Side-chain substitutions in a minibinder against THEM4

The target, acyl-coenzyme A thioesterase THEM4 from a Pseudomonadota bacterium, possibly a single domain of it: MPVSTESCTACYPVNDHALCLPGSYQNPWSLNLSFLSEKDGVVSTQFKGHAGLQGYEGILHGGVIAALFDTAMANCLFYHGVEAVTGDLRVRFVKPVSCTDTLEIRTWVVSSCPPLYHLKSEMVVAGSTKARAKARFMQRRVMS

The starting design, a 66-residue minibinder: SLYSEEEKEEMLKYMKEAYDEAKERAKERGVKKFFLVYITPKGHPIILKSGEDPEEAMKEFFKEFD

Computed backbone of the complex, before any changes:
Amino acid sequence: MPVSTESCTACYPVNDHALCLPGSYQNPWSLNLSFLSEKDGVVSTQFKGHAGLQGYEGILHGGVIAALFDTAMANCLFYHGVEAVTGDLRVRFVKPVSCTDTLEIRTWVVSSCPPLYHLKSEMVVAGSTKARAKARFMQRRVMS
Amino acid sequence: SLYSEEEKEEMLKYMKEAYDEAKERAKERGVKKFFLVYITPKGHPIILKSGEDPEEAMKEFFKEFD
Repeated sequence: MPVSTESCTACYPVNDHALCLPGSYQNPWSLNLSFLSEKDGVVSTQFKGHAGLQGYEGILHGGVIAALFDTAMANCLFYHGVEAVTGDLRVRFVKPVSCTDTLEIRTWVVSSCPPLYHLKSEMVVAGSTKARAKARFMQRRVMS
Repeated sequence: SLYSEEEKEEMLKYMKEAYDEAKERAKERGVKKFFLVYITPKGHPIILKSGEDPEEAMKEFFKEFD
């Protein structure tokens, strides 16, 4: 029973690097994570919010915003062949975001000095920057 | 195998649909390159890049766990 494999829906906590994606059409918390590789090393993705992600009345939860930044940054590094864990993440909440907005998240590597990577990201709704993030990621030890 | 045949088929269907959706968005934005990152229910990351065959990529992924 495909639904019975929902034991796999024991999703990672929001503050984890990985969010559960058991099937985007069946889990309202799942992220539909596809990225466009833009100019100048910027990767971008879109995320459609919904009421289940609200913190205060209709406003996208700040913890969800932080999780989206963290995921986007980790995926940007995955795209470049780097597996890393978050060392720190700082989020500036510029303007409130409706929990049902369609967000664009733009992410890029600022500097690379392995095992240390510095990333920045911006969250934009209809051309208006709603939040910004900076982070330091540490490359995981991998068997090569 | 760590993944049942039913899980493999469901994951492949999802990845094909996500790949096609990403391809259409890339076309709409005039962008040639895109990629997907999917974290399986068991916590294993899969990356699929534009130009790759979703079916072949998933076969290679599952080989690591068979």

The site centres on a target strand running from Leu31 to Glu38, an adjoining loop containing Trp29 and Ser30, and a helix bearing Asn75, Phe78 and Tyr79. The binder meets it with a helix and two strands. All structures, and all judgments of stronger, weaker or unchanged binding, come from computation rather than measurement. Substitutions are always in the binder, and each design is built on and compared with the baseline, the best design so far.

What follows from arginine in place of Glu21, glutamine in place of Arg29 and proline in place of Gly43? Only Arg29 has steady contacts, lying against target Leu36 and forming salt bridges with target Glu38 and Glu104.

Prediction: The combination is expected to reduce affinity, and its placement is uncertain. Glutamine cannot form salt bridges and proline may strain the second strand, but these effects cannot be separated.

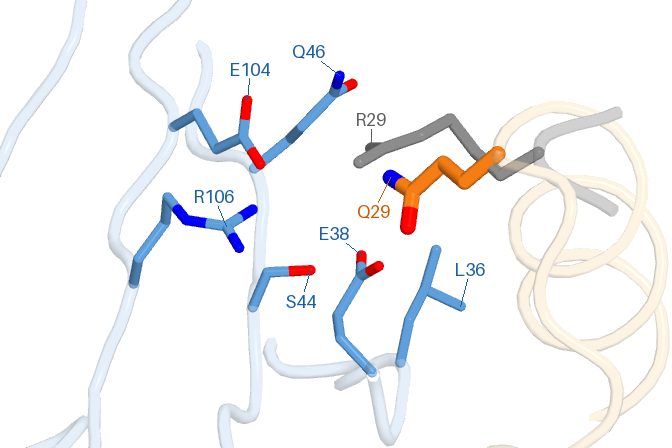
Glutamine at 29, overlaid on the baseline pose near target Leu36, Glu38 and Glu104, with the old side chain gray, the new one orange and target residues blue. These views use one predicted model apiece and draw its polar contacts as dashes; the discussion ignores those that don't recur across predictions.

What does isoleucine do in place of Phe35? This first-strand residue pairs its backbone with the target's own Phe35 and rests against target Phe35, Val43 and Tyr79.

Prediction: Affinity is expected to fall, with no reliable pose emerging. Isoleucine is hydrophobic too, but probably lacks the reach and flat shape that this aromatic patch favors.

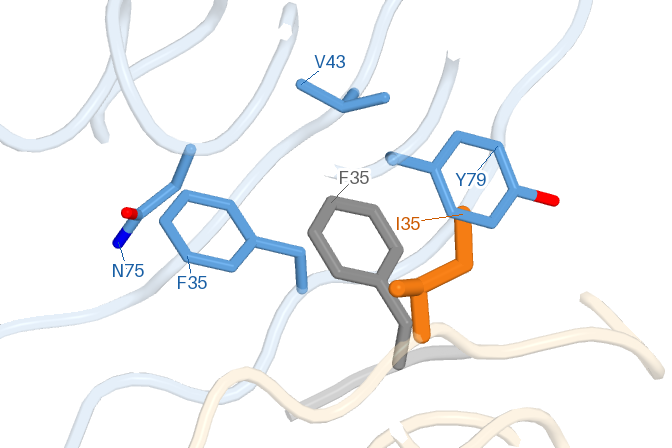
Isoleucine at 35, overlaid on the baseline pose near target Phe35, Val43 and Tyr79.

How does leucine fare in place of Tyr38, a first-strand residue with no steady target contact?

Prediction: Affinity is expected to stay about the same, so the baseline stands. The pose shifts, bringing Leu38 against target Trp29 and binder Met11 and Tyr14 against the target loop. Binder Pro45 leaves target Phe78, so gains and losses may cancel.

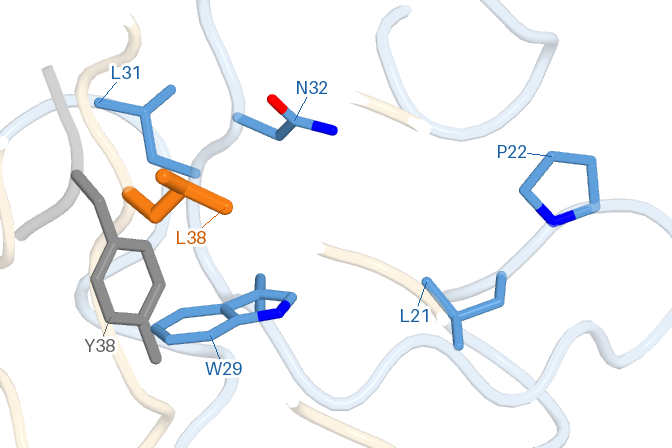
Leucine at 38 with target Trp29, Leu31 and Asn32.

What about alanine in place of Val31, tyrosine in place of Phe35 and glutamate in place of Lys49? Val31 touches target Leu36, Phe35 occupies the aromatic patch, and Lys49 lies along target Tyr79.

Prediction: Together they are expected to reduce affinity, and no dependable pose is found. A smaller side chain, a hydroxyl in a hydrophobic patch and a reversed charge could each contribute.

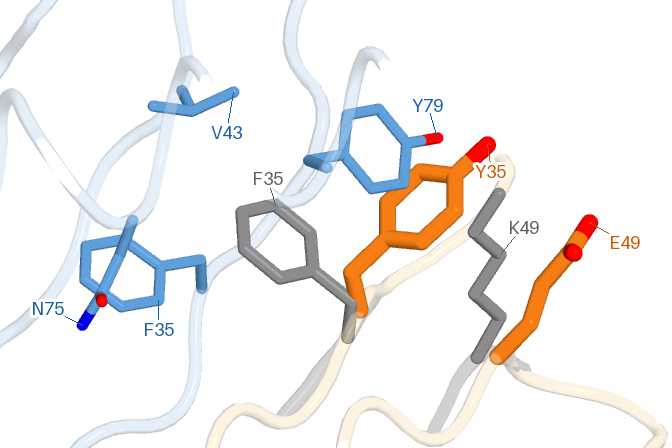
Tyrosine at 35 and glutamate at 49, overlaid on the baseline pose near target Phe35, Val43 and Tyr79.

What is the effect of glutamate in place of Tyr14, a helix residue that only grazes target Leu31 and Asn32?

Prediction: Little change in affinity is expected, though the pose is uncertain, and the substitution is not kept. The tyrosine probably contributes little in this setting.

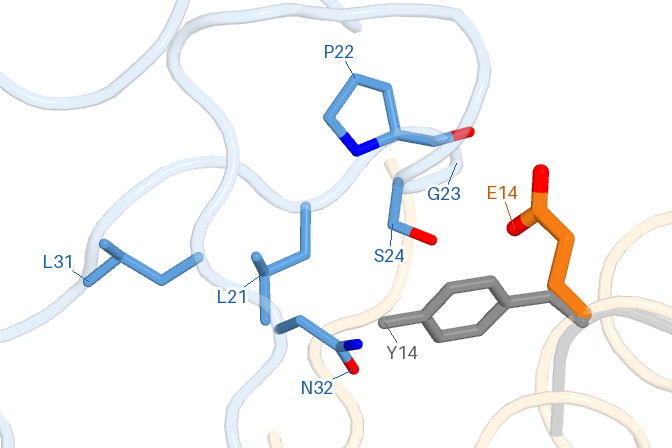
Glutamate at 14, overlaid on the baseline pose near target Ser24, Leu31 and Asn32.

What comes of leucine in place of Phe34, glutamate in place of Val37 and leucine in place of Lys49? Phe34 contacts target Leu36, and Lys49 target Tyr79. Val37 pairs its backbone with target Leu33 and nestles against target Asn75 and Phe78.

Prediction: Lower affinity is expected, without a trustworthy pose. Burying a charge beside target Phe78 is a plausible cost, although the other substitutions may share the blame.

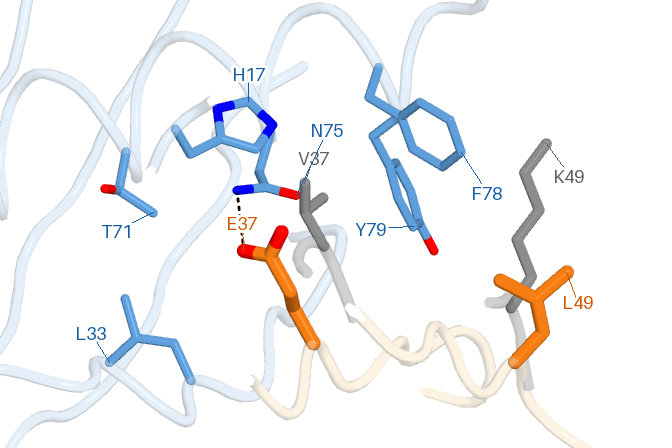
Glutamate at 37 and leucine at 49 with target Leu33, Asn75, Phe78 and Tyr79.

What happens with lysine in place of Glu17, proline in place of Lys33 and leucine in place of Phe34? Glu17 has no steady partner, loop residue Lys33 makes a backbone hydrogen bond with target Ser37, and Phe34 touches target Leu36.

Prediction: This design is expected to reduce affinity and cannot be placed with confidence. Proline restricts the backbone and has no amide hydrogen, which might disturb the pairing, but it is not tested alone.

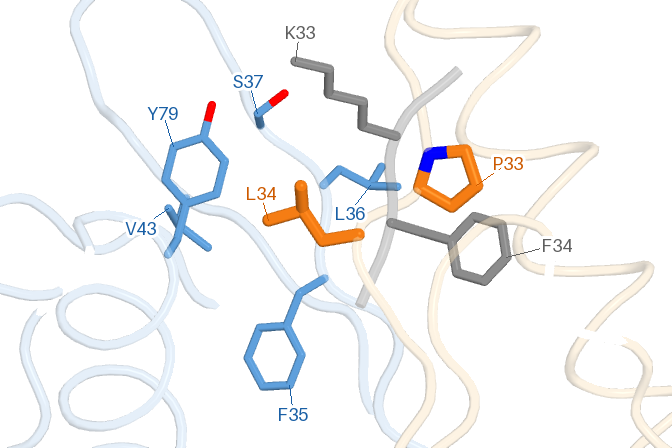
Proline at 33 and leucine at 34 with target Phe35, Leu36 and Ser37.

What does valine alone do in place of Lys33, whose contact with target Ser37 is through the backbone?

Prediction: A drop in affinity is expected, and the pose is unresolved. The contacts do not explain this, though valine, like proline, may restrict the shape of the loop.

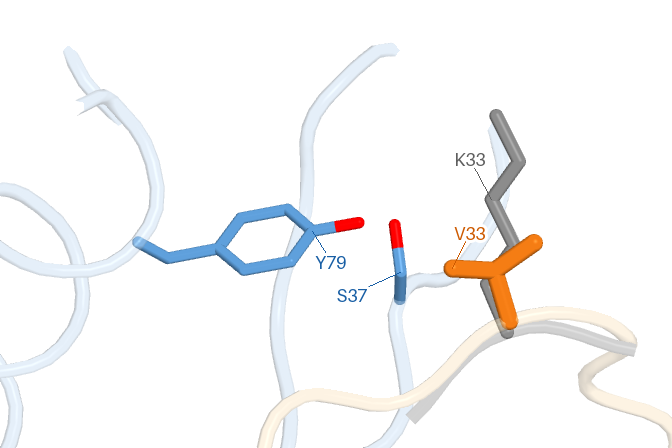
Valine at 33, overlaid on the baseline pose near target Ser37 and Tyr79.

What follows from isoleucine in place of Val31, asparagine in place of Leu36 and arginine in place of Pro45? The old residues rest against target Leu36, Ser34 and Phe78, respectively.

Prediction: The trio is expected to enhance affinity and becomes the baseline. In a shifted pose, Ile31 touches target Glu38 as well as Leu36, Asn36 hydrogen-bonds to target Ser34, and Arg45 bonds to target Asn75 while lying against Phe78. Binder Arg25 loses its bond to the side chain of target Ser34. Adding polar partners while preserving packing probably helps, though no single substitution can be credited.

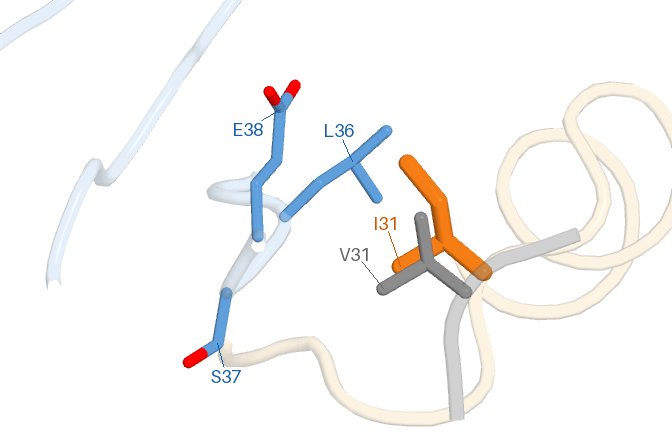
Isoleucine at 31 with target Leu36, Ser37 and Glu38.

What about glutamate in place of Tyr14, tyrosine in place of Phe34 and methionine in place of Arg45? Tyr14 now brushes target Trp29, Phe34 contacts target Leu36, and Arg45 engages target Asn75 and Phe78.

Prediction: A large reduction in affinity is expected, with no reliable placement. Methionine cannot reproduce arginine's hydrogen bond, which may be part of the cause.

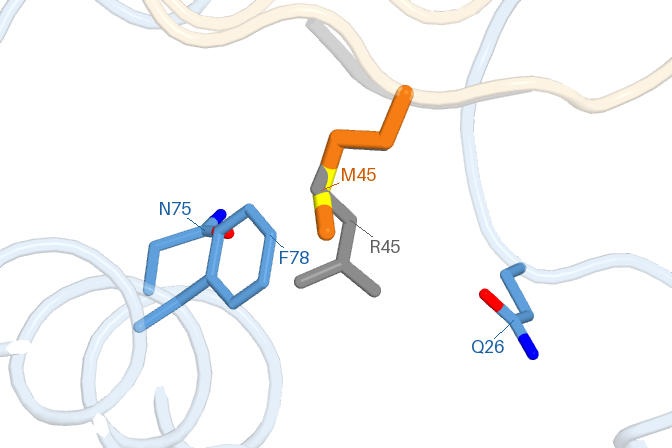
Methionine at 45, overlaid on the baseline pose near target Gln26, Asn75 and Phe78.

How does phenylalanine fare in place of Met15, a helix residue without a steady target contact?

Prediction: It is expected to reduce affinity, and the pose is uncertain. The contacts offer no explanation.

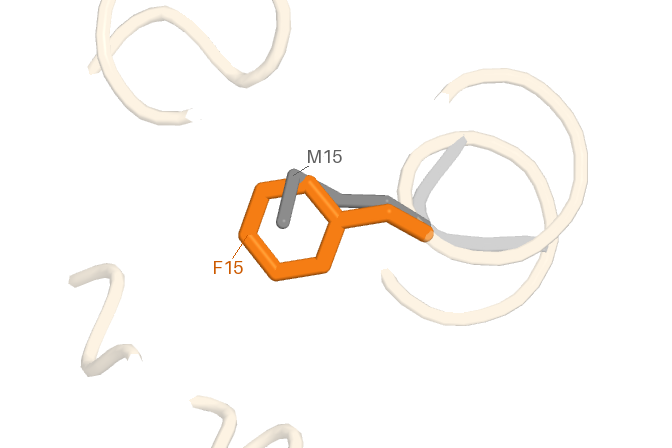
Phenylalanine at 15, overlaid on the baseline pose, with no target residue near enough to draw.

What is the effect of valine in place of Ala22, which only just reaches target Ser34 from the helix?

Prediction: Affinity is expected to hold roughly steady, and the baseline is unchanged. Val22 settles against target Ser34, binder Tyr14 meets target Asn27, and binder Lys49 bonds to the backbone of target Tyr79. The extra bulk seems to fit without adding much.

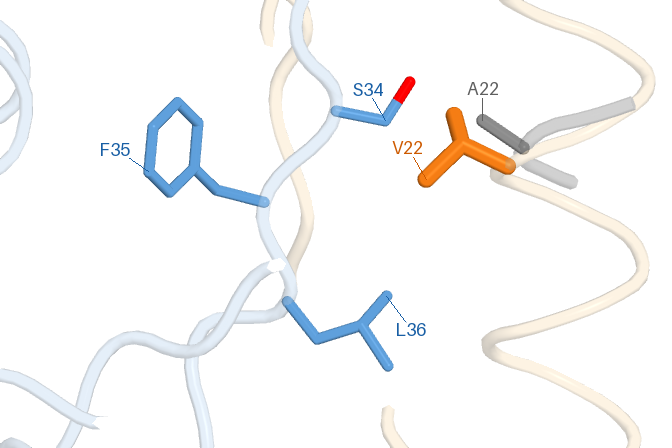
Valine at 22 with target Ser34, Phe35 and Leu36.

What comes of asparagine in place of Arg25, valine in place of Ala26 and leucine in place of Asn36? Arg25 bonds to the backbone of target Ser34, Ala26 grazes target Leu36, and Asn36 both touches and hydrogen-bonds to target Ser34.

Prediction: Affinity is expected to fall sharply, and no convincing pose appears. Leucine cannot make the side-chain bond and asparagine may be too short at 25, so target Ser34 could be left without polar partners.

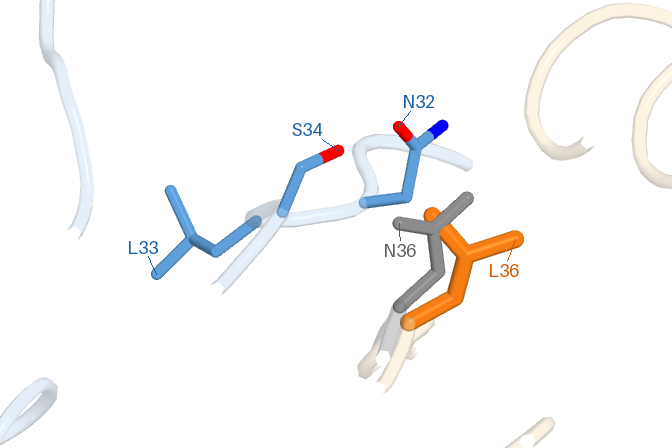
Leucine at 36, overlaid on the baseline pose near target Asn32, Leu33 and Ser34.

What happens with valine in place of Ala22, leucine in place of Tyr38 and valine in place of Leu48? Ala22 skims target Ser34, Tyr38 now rests against target Asn32, and Leu48, on the second strand, has no steady partner.

Prediction: This set is expected to enhance affinity and is carried forward. Val22 meets target Ser34, Leu38 meets target Trp29, and binder Ile47 gains contact with target Tyr79, while Val48 stays clear of the target. Val22 and Leu38 each made little difference alone, the latter on an earlier baseline, so the benefit may come from the combination or indirectly from Val48.

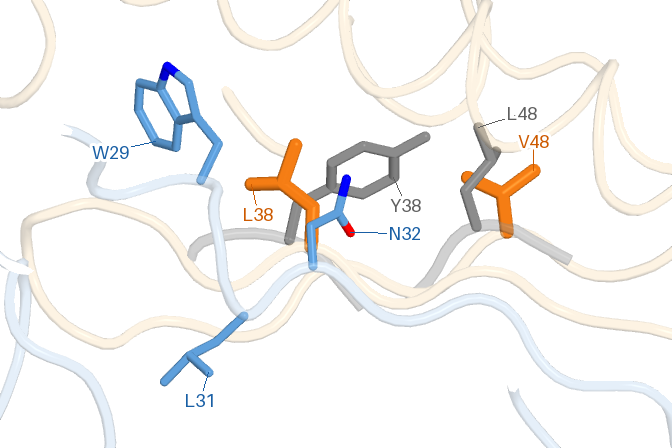
Leucine at 38 and valine at 48, with target Trp29, Leu31 and Asn32.

What does arginine do in place of Lys49, which lies along target Tyr79?

Prediction: Essentially unchanged affinity is expected, so lysine stays. Arg49 keeps the contact and bonds to the backbone of target Tyr79, while binder Tyr14 loses touch with target Asn32. Either long, positive side chain appears to suit this spot.

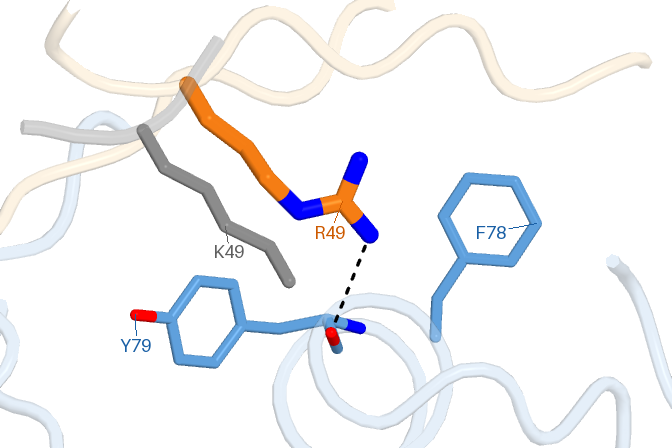
Arginine at 49 with target Phe78 and Tyr79.

How does phenylalanine in place of Met15 fare on the present baseline, where the methionine still has no steady target contact?

Prediction: Here it is expected to enhance affinity, and it joins the baseline. Phe15 only brushes target Asn32, but the backbones of binder Tyr14 and Ala18 gain hydrogen bonds to target Asn32 and Ser34, respectively. The ring may reseat the helix. Since the same substitution was unfavorable before, its value seems to depend on the intervening changes at 22, 38 and 48.

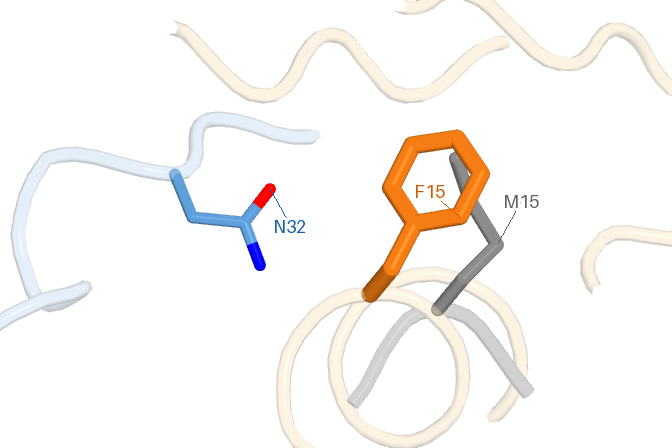
Phenylalanine at 15 with target Asn32.

What is the effect of glutamate in place of Tyr14 now that the tyrosine lies against target Asn27 and Trp29 and bonds through its backbone to target Asn32?

Prediction: Higher affinity is expected, and Glu14 is kept. It hydrogen-bonds to target Ser30, and binder Ala18 and Asn36 close against target Asn32, although Ala18 loses its bond to target Ser34. Glutamate brought no gain in earlier designs, so it may reach this polar partner only with the helix in its present position.

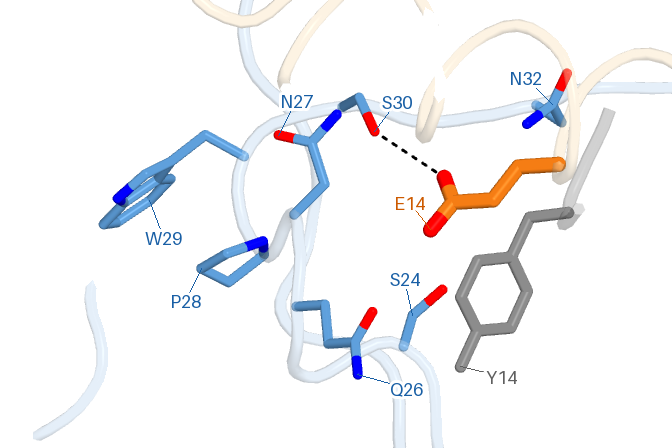
Glutamate at 14 with target Asn27, Trp29, Ser30 and Asn32.

What follows from isoleucine in place of Phe35, histidine in place of Gly43 and isoleucine in place of Arg45? Phe35 fills the aromatic patch, Gly43 grazes target Asp16, and Arg45 engages target Asn75 and Phe78.

Prediction: The design is expected to reduce affinity greatly, and its pose is unreliable. Isoleucine at 35 was unfavorable alone, and losing arginine's hydrogen bond may add to the cost.

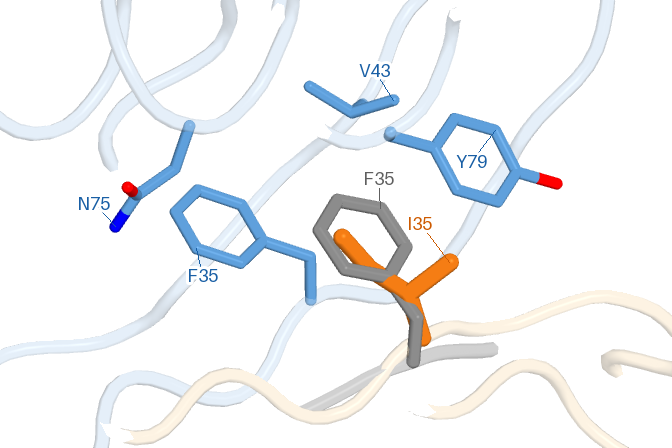
Isoleucine at 35, overlaid on the baseline pose near target Phe35, Val43 and Tyr79.

What does alanine do in place of Phe35, which pairs with the backbone of target Phe35 and contacts target Phe35, Val43 and Tyr79?

Prediction: A steep loss of affinity is expected. The pose shifts, and Ala35 keeps the backbone pairing and adds a backbone bond to target Tyr79, but the ring's packing is gone. Binder Phe34 also leaves target Leu36. Backbone bonds apparently cannot make up for an unfilled hydrophobic patch.

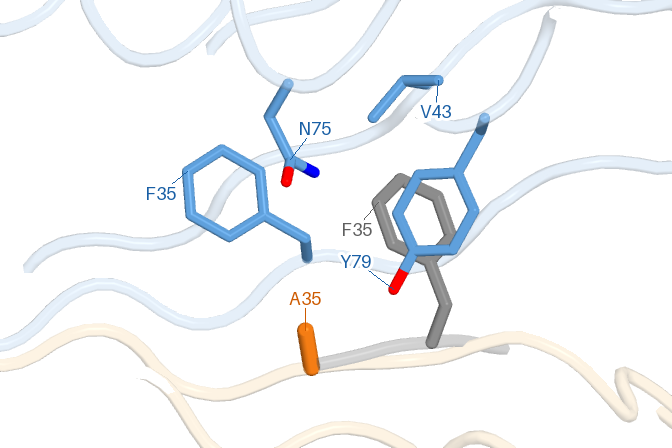
Alanine at 35 with target Phe35, Val43 and Tyr79.

The best design overall carries Glu14, Phe15, Val22, Ile31, Asn36, Leu38, Arg45 and Val48. It has a confidently modelled interface and is expected to bind far more strongly than the starting design.

Its sequence: SLYSEEEKEEMLKEFKEAYDEVKERAKERGIKKFFNVLITPKGHRIIVKSGEDPEEAMKEFFKEFD

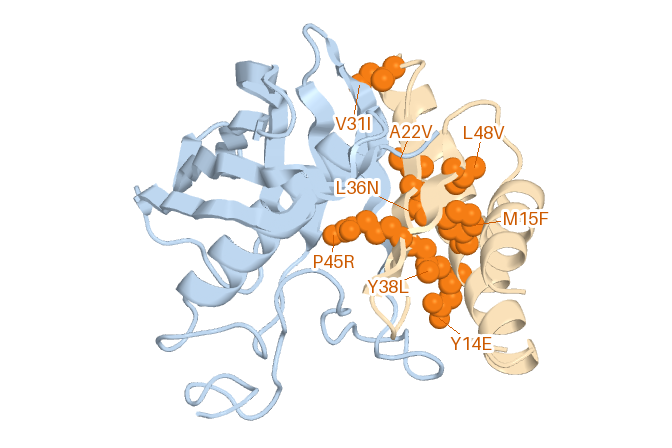
The final complex, with the target pale blue, the binder pale orange and side chains that differ from the start as orange spheres.

The predictions favor a binder that pairs along the target strand, with the backbones of binder positions 33, 35, 37 and 39 bonded to target Ser37, Phe35, Leu33 and Leu31, respectively. Phenylalanine at binder position 35 has the clearest support, filling the patch formed by target Phe35, Val43 and Tyr79. Around it, the models favor hydrophobic side chains at binder positions 31 and 34 against target Leu36, valine at 37 against target Asn75, isoleucine at 47 against target Phe78 and Tyr79, and lysine or arginine at 49 along target Tyr79.

Polar target residues appear to want hydrogen-bonding partners: binder Asn36 for target Asn32 and Ser34, binder Arg45 for target Asn75, and binder Glu14 for target Ser30. Glu14 and Phe15 are favored only once the other retained substitutions are present.

The predictions argue against isoleucine or alanine at binder position 35 and valine at 33. On weaker evidence, from combined substitutions, they also disfavor proline at 33, tyrosine at 35, a negative charge at 37 or 49, and exchanging Asn36 or Arg45 for a purely hydrophobic side chain.